A glutamate sits amid the binding site on this target, a bacterial four-helix bundle protein, with arginines to one side and a partly hydrophobic patch to the other. All structures and outcomes here are computed predictions, untested by experiment.

Target: MDKRTFSFESLDAYRVARRLVCEVYELQKRFPVEERYALCDQIRRAVISVTSNIAEGSGRKSYKEKIHFIEISFGSLTETFSQLINAQDLGYLSENDVENIRPLFNHVAALLSNLKKRYERESSKP

Starting minibinder: MSKKEQEYMKLYYPFLIWAMEKLDKEGASDNPSKERKDELADEYVRLKGLSDDYKKFFLRRINKIF

The two are predicted to dock like this:
Amino acid sequence: MDKRTFSFESLDAYRVARRLVCEVYELQKRFPVEERYALCDQIRRAVISVTSNIAEGSGRKSYKEKIHFIEISFGSLTETFSQLINAQDLGYLSENDVENIRPLFNHVAALLSNLKKRYERESSKP
Amino acid sequence: MSKKEQEYMKLYYPFLIWAMEKLDKEGASDNPSKERKDELADEYVRLKGLSDDYKKFFLRRINKIF
Repeated sequence: MDKRTFSFESLDAYRVARRLVCEVYELQKRFPVEERYALCDQIRRAVISVTSNIAEGSGRKSYKEKIHFIEISFGSLTETFSQLINAQDLGYLSENDVENIRPLFNHVAALLSNLKKRYERESSKP
Repeated sequence: MSKKEQEYMKLYYPFLIWAMEKLDKEGASDNPSKERKDELADEYVRLKGLSDDYKKFFLRRINKIF
């Protein structure tokens, strides 16, 4: 790569969250057209916030702020999954659709937790 | 989605997670080559004892997101 890259581009949490965004966008395409500006819009905003907040935190100087943005990212992840459950309850997705993607959500959650712990350790160094 | 595709989807996300972990350990780019994707799908189906139809389905899906 000959171009300058931002530091967040190499974070495992960011890399995997980018794939999660793509998979959620594929799922919401199956929702009925009347949801385009309702549930579809909300779920797209929530899942994009997962990656956006990882990137935002990476640019902060303070570890307290870095950690805060990782916590916001985690909240966006859980919001996205809650909206998939809503889609299931509304009949847009099957139980299998939601349960099949759950491991990817759990994987992103683990990576966010690991990144937060890394920042916590770095913030406590003398 | 067909009944066969529903069956394949049960293993798609486990495959995707496994593939991404392999790529991360290699320090590989975020955009693996067509050949590398084929190798990963082939390795996974061999490891799990899955038919070539699983491989075709996995490749069709990951080509949309890589």

The glutamate is the target's Glu23, met by binder residues Tyr12, Tyr13, Leu16 and Arg61. Each mutant is made from, and compared with, the template: the best design so far.

Q: What does I17H do to binding?

A: It is predicted to weaken binding greatly. Binder Ile17, in helix 1, rests against the target's Pro103, Leu104 and His107, whereas the mutant has no reliable docked position. A polar imidazole probably suits this largely hydrophobic patch poorly.

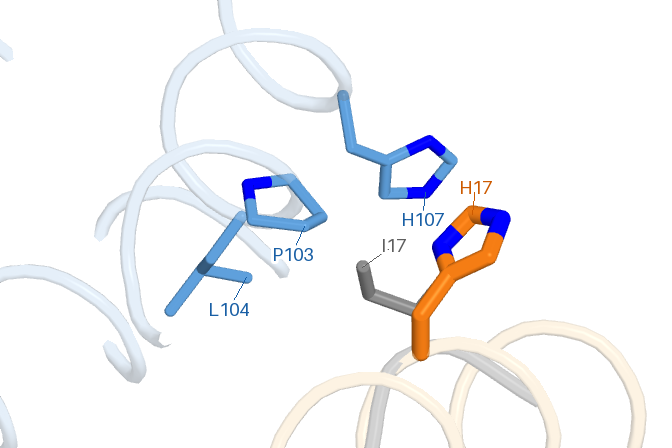
I17H overlaid on the template's pose near Pro103, Leu104 and His107, with the old side chain gray, the new one orange and target residues blue. Only one of the repeated predictions is pictured each time, with dashes for its possible hydrogen bonds; the description keeps to bonds found in a majority of the models.

Q: Does binding go down after L16F and R61I together?

A: Yes, predicted binding falls steeply, with no convincing complex. Binder Leu16 (helix 1) lies against target Glu23, and binder Arg61 (helix 3) forms a salt bridge with it. Added bulk, lost charge or both could be responsible.

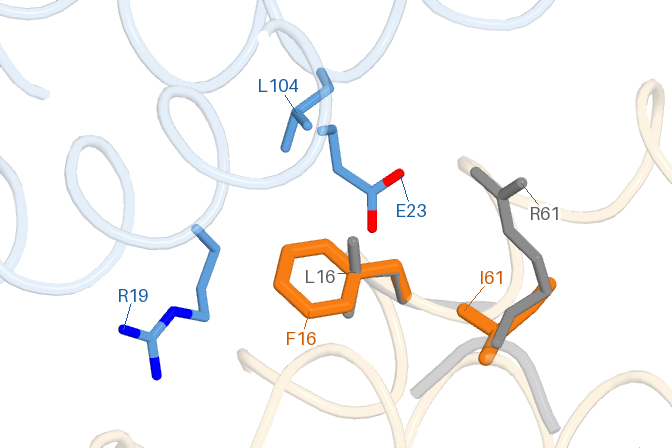
L16F and R61I overlaid on the template's pose, with target Arg19, Glu23 and Leu104.

Q: Should K10D be considered a gain-of-binding mutant?

A: No, it suffers a large predicted loss, and its placement becomes uncertain. Binder Lys10, in helix 1, only grazes target Asn100, so the contacts do not explain why this charge reversal costs so much.

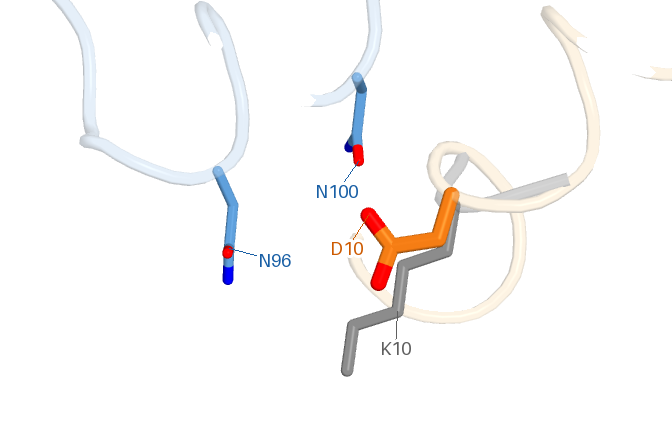
K10D overlaid on the template's pose, with target Asn96 and Asn100.

Q: Is R61N best tagged better, worse or a tie?

A: Worse, by a wide predicted margin, with no dependable binding mode. Short, neutral asparagine cannot reproduce binder Arg61's salt bridge to target Glu23, suggesting that this charge pair helps anchor helix 3.

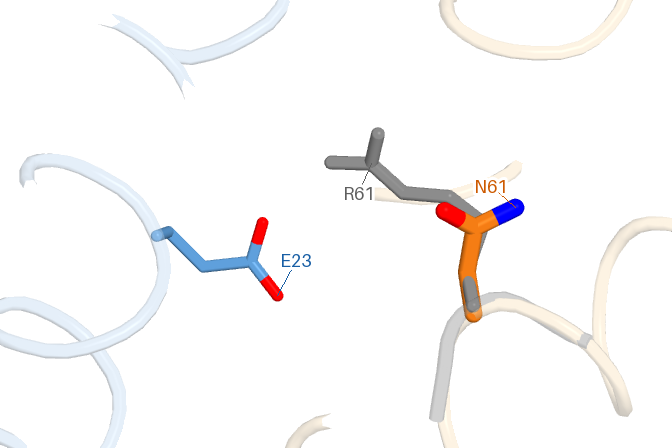
R61N overlaid on the template's pose, with target Glu23.

Q: Is E21L better than, worse than or the same as the template?

A: Far worse, in the prediction. Binder Glu21, in helix 1, leans on target His107; with leucine, the docking is unresolved. The histidine may prefer a polar neighbor.

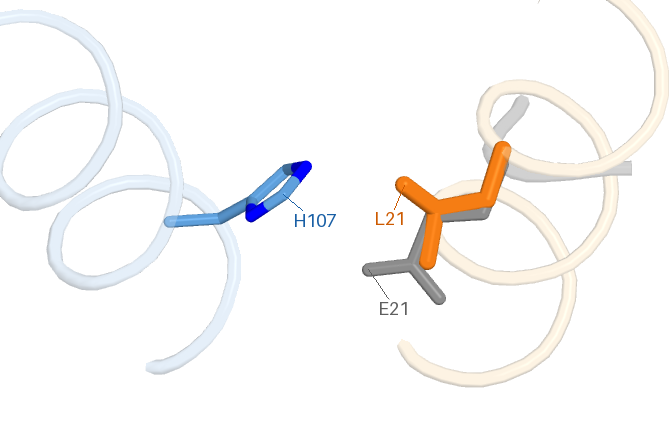
E21L beside target His107.

Q: Would ordering A28L with D30E give me a better binder?

A: No, a worse one is expected. Both changes lie in a binder loop, where neither Ala28 nor Leu28 holds a steady contact. Asp30 forms salt bridges with target Arg15 and Arg18; Glu30 keeps the Arg18 bridge but merely touches Arg15. That may explain the loss, though this pair cannot isolate it.

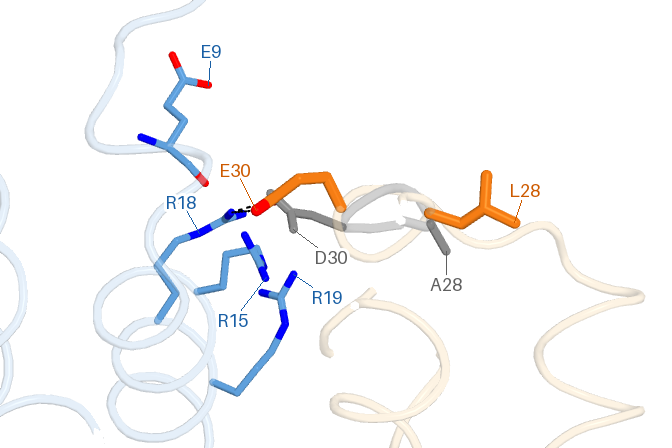
A28L and D30E, with target Glu9, Arg15, Arg18 and Arg19.

Q: What effect does Y13F have on binding?

A: It strengthens predicted binding, and this mutant becomes the template. Binder Tyr13, in helix 1, hydrogen-bonds to target Glu23 and nestles against it, Asn100, Ile101 and Leu104. Phenylalanine gives up the bond but keeps the packing. The ring seems to be what matters, and the hydroxyl may not repay the cost of shedding its water.

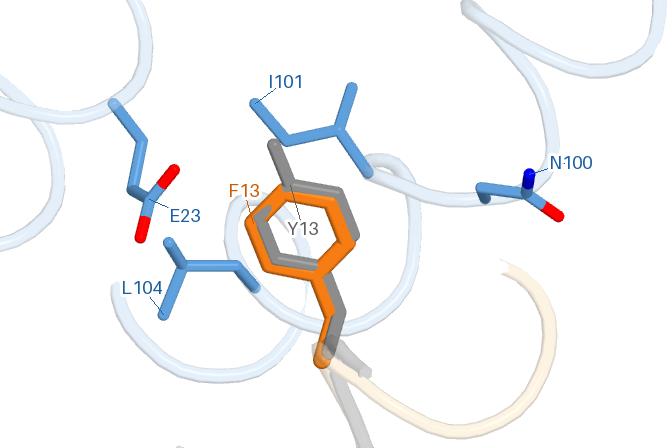
Y13F among target Glu23, Asn100, Ile101 and Leu104.

Q: After F13H, does binding drop?

A: Yes, it is predicted to drop sharply, leaving no trustworthy complex. Histidine's smaller, more polar ring probably cannot replace binder Phe13 against the target's Ile101 and Leu104.

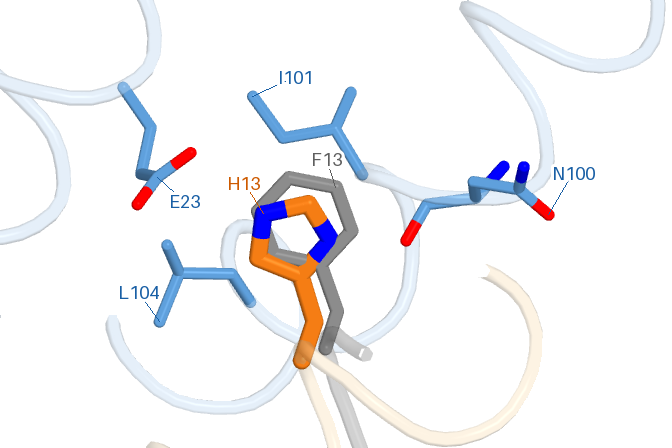
F13H among target Glu23, Asn100, Ile101 and Leu104.

Q: Does L16F with F66Y count as a gain of binding?

A: No, the computed loss is large and the docking uncertain. Binder Leu16 contacts target Glu23, while the binder's terminal Phe66 lies on target Arg19. Both mutants containing L16F fare badly, which casts suspicion on its bulk, but neither separates it from the accompanying change.

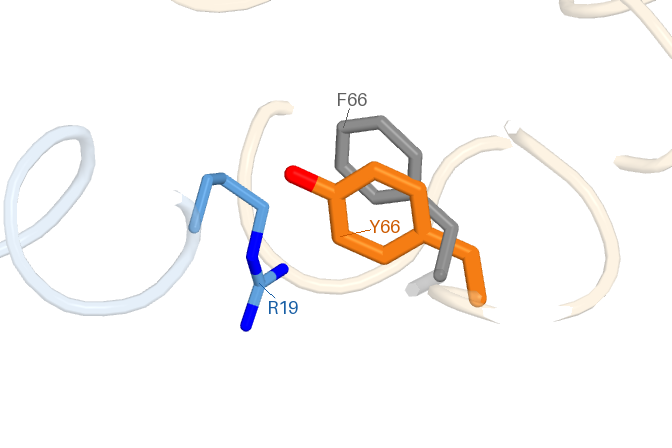
F66Y overlaid on the template's pose, with target Arg19.

Q: Better, worse or a tie: which describes D24M with K64R?

A: Better, by a large predicted margin, and both changes enter the template. Binder Asp24, in helix 1, forms a salt bridge with target Arg15 but sits near the like-charged Asp12. Met24 instead packs against Asp12, Arg15 and Val16. In helix 3, binder Lys64 and Arg64 alike only brush target Glu26.

Elsewhere, binder Met20 gains contact with target Arg15, binder Asp30 with target Arg18, and binder Glu21 now hydrogen-bonds to target His107. Trading repulsion for packing is a plausible explanation, although neither change is tested alone.

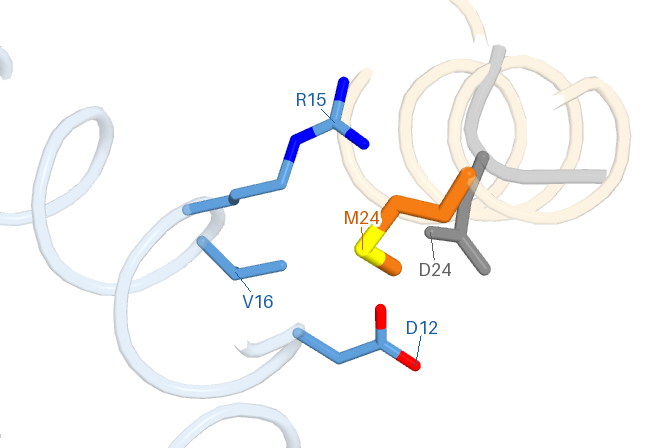
D24M with target Asp12, Arg15 and Val16.

Q: How does E21V compare with the template?

A: It is predicted to be much worse. Valine loses binder Glu21's hydrogen bond and hardly reaches target His107. The new contacts of binder Met20 and Asp30 with the target's arginines also disappear, suggesting that the interface loosens more widely.

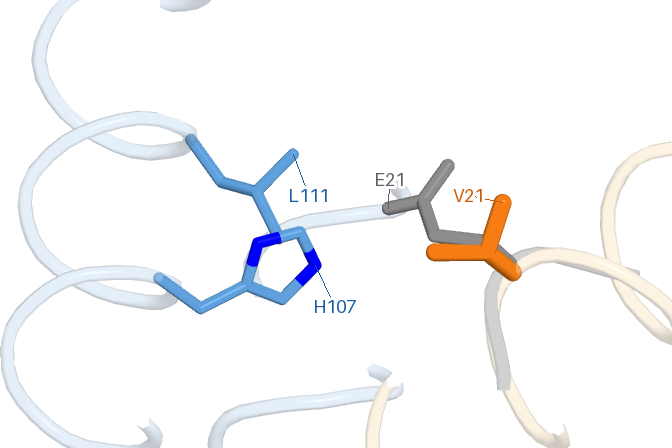
E21V with target His107 and Leu111.

Q: Would E21L, made on this newer template, give me a better binder?

A: No, a far worse one is expected. Binder Leu21 does pack against target His107, but cannot hydrogen-bond to it. Together with the valine result, this suggests that nonpolar contact cannot substitute for glutamate's polar end.

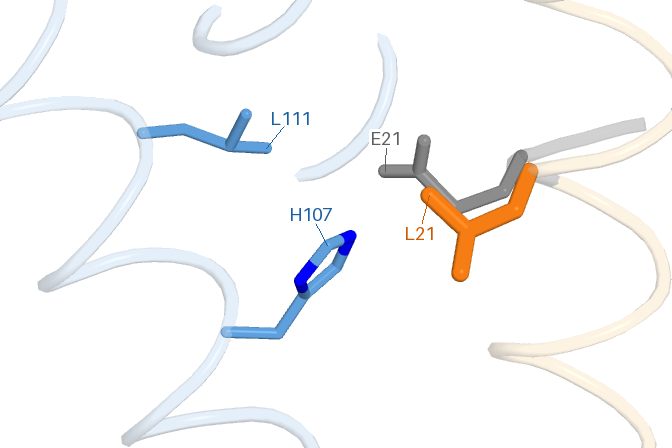
E21L with target His107 and Leu111.

Q: What happens to binding with F13L?

A: It weakens greatly in the prediction, and no clear binding mode emerges. Leucine is hydrophobic but lacks the broad, flat face that binder Phe13 presents to target Glu23, Asn100, Ile101 and Leu104. Shape apparently matters too.

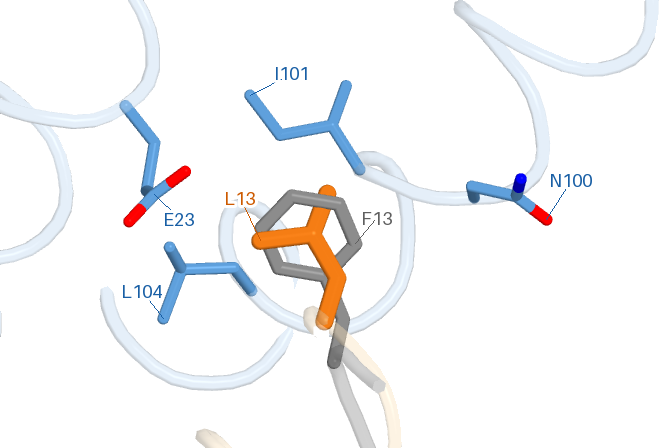
F13L among target Glu23, Asn100, Ile101 and Leu104.

Q: Does F13R bring binding down?

A: Yes, predicted binding plunges, and the binder cannot be placed reliably. Arginine could in principle pair with target Glu23, but it probably puts a charge where Ile101 and Leu104 favor a nonpolar ring.

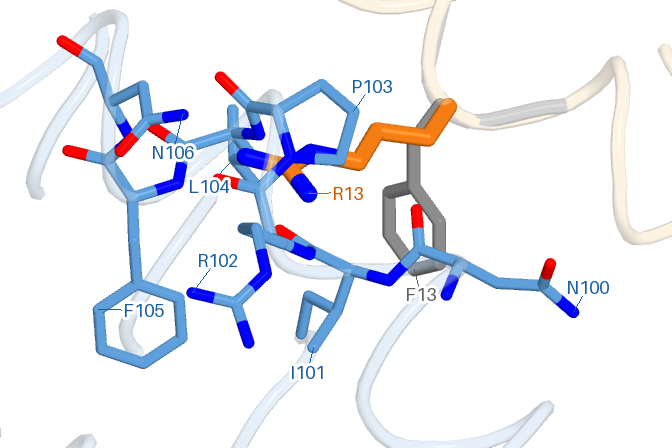
F13R overlaid on the template's pose, with target residues including Asn100, Ile101 and Leu104.

Q: Is D30E alone a gain-of-binding mutant?

A: No, it loses predicted binding. Binder Asp30 bridges target Arg15 and Arg18, whereas Glu30 pairs with target Lys3 instead, and binder Met24 loses touch with Arg15. The charge is unchanged, so the extra methylene seems to spoil the fit, as it may in the earlier double mutant.

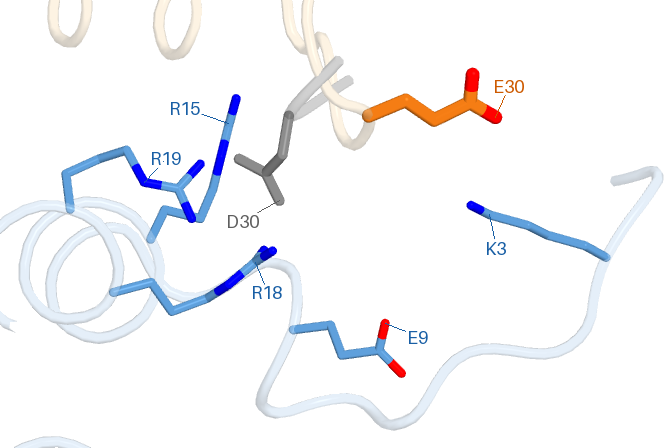
D30E with target Lys3, Glu9, Arg15, Arg18 and Arg19.

Q: Which tag fits M9A with Y12P: better, worse or tie?

A: Worse, with a heavy predicted loss and no credible complex. Binder Met9 scarcely meets target Asn100, while binder Tyr12 packs against and hydrogen-bonds to target Glu23. Proline cannot make that bond and may distort helix 1, making it the likelier, though unproven, cause.

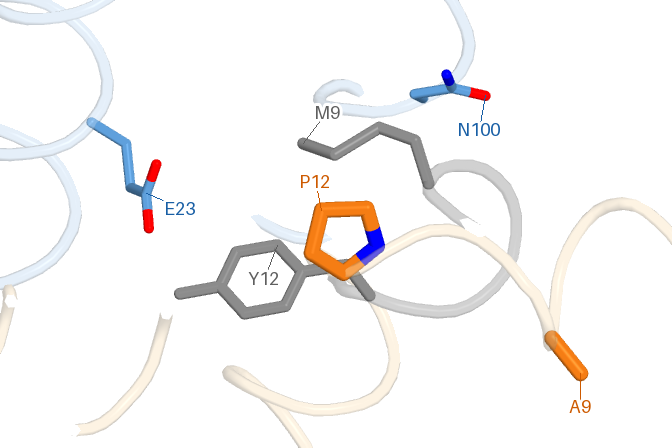
M9A and Y12P overlaid on the template's pose, with target Glu23 and Asn100.

Q: Is F13I with I65L better, worse or the same?

A: Much worse, as modelled, with the docking left in doubt. The binder loses its Phe13 ring and reshapes Ile65, which in helix 3 contacts target Arg19, Cys22 and Glu23 and hydrogen-bonds to Arg19 through the backbone. The other Phe13 replacements suggest that losing the ring could suffice; the effect of I65L is unknown.

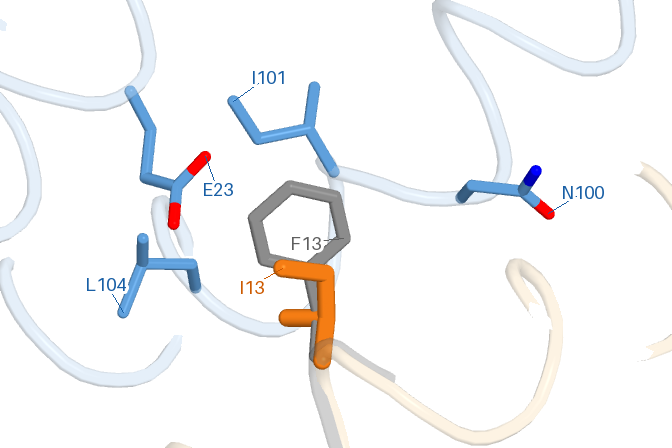
F13I overlaid on the template's pose, with target Glu23, Asn100, Ile101 and Leu104.

Q: Would I get a better binder by ordering I17K with F66I?

A: No, expect a far worse one, with no settled position on the target. Lysine puts a charge where binder Ile17 meets target Pro103, Leu104 and His107, and isoleucine removes the binder's ring from target Arg19. Either could hurt.

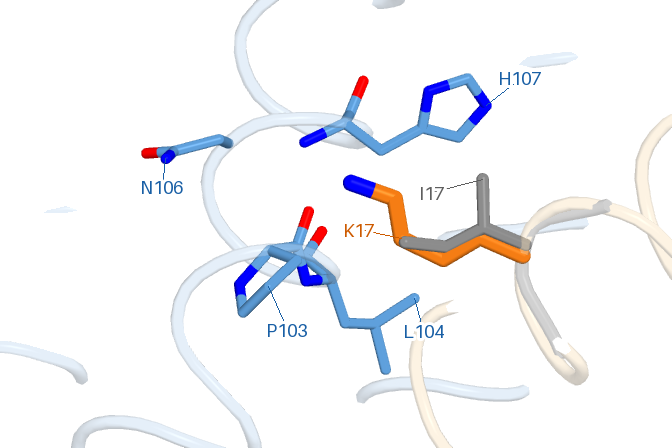
I17K overlaid on the template's pose, with target Pro103, Leu104, Asn106 and His107.

The best design overall carries Y13F, D24M and K64R. It is predicted to bind far better than the start, with a confidently modelled interface.

Final minibinder: MSKKEQEYMKLYFPFLIWAMEKLMKEGASDNPSKERKDELADEYVRLKGLSDDYKKFFLRRINRIF

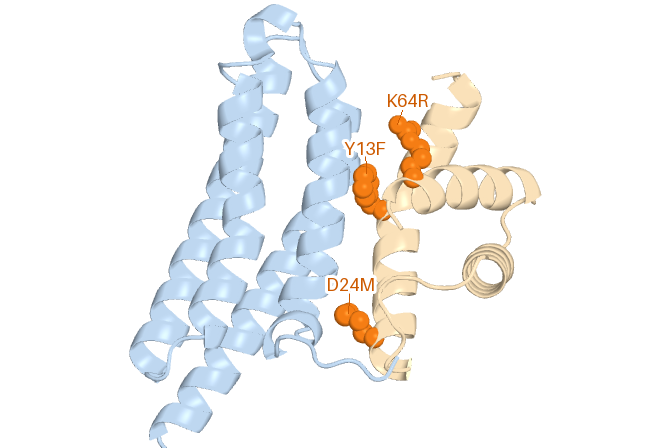
The final complex, with the target pale blue, the binder pale orange and side chains that differ from the start as orange spheres.

The predictions favor nonpolar packing along the binder's helix 1: phenylalanine at 13 against target Ile101 and Leu104, isoleucine at 17 against Pro103 and Leu104, and methionine at 24 beside Asp12 and Val16, the last tested only alongside Arg64. They also favor well-matched polar partners: binder Arg61 for target Glu23, Glu21 for His107, and the short Asp30 for Arg15 and Arg18. Binder Tyr12, Leu16, Met20, Ile65 and Phe66 complete the interface around target Arg19 and Glu23, though none is changed on its own.

The predictions disfavor smaller or charged replacements for binder Phe13, histidine at 17, aliphatic side chains at 21, a longer acid at 30, loss of the arginine at 61 and, for unclear reasons, aspartate at 10.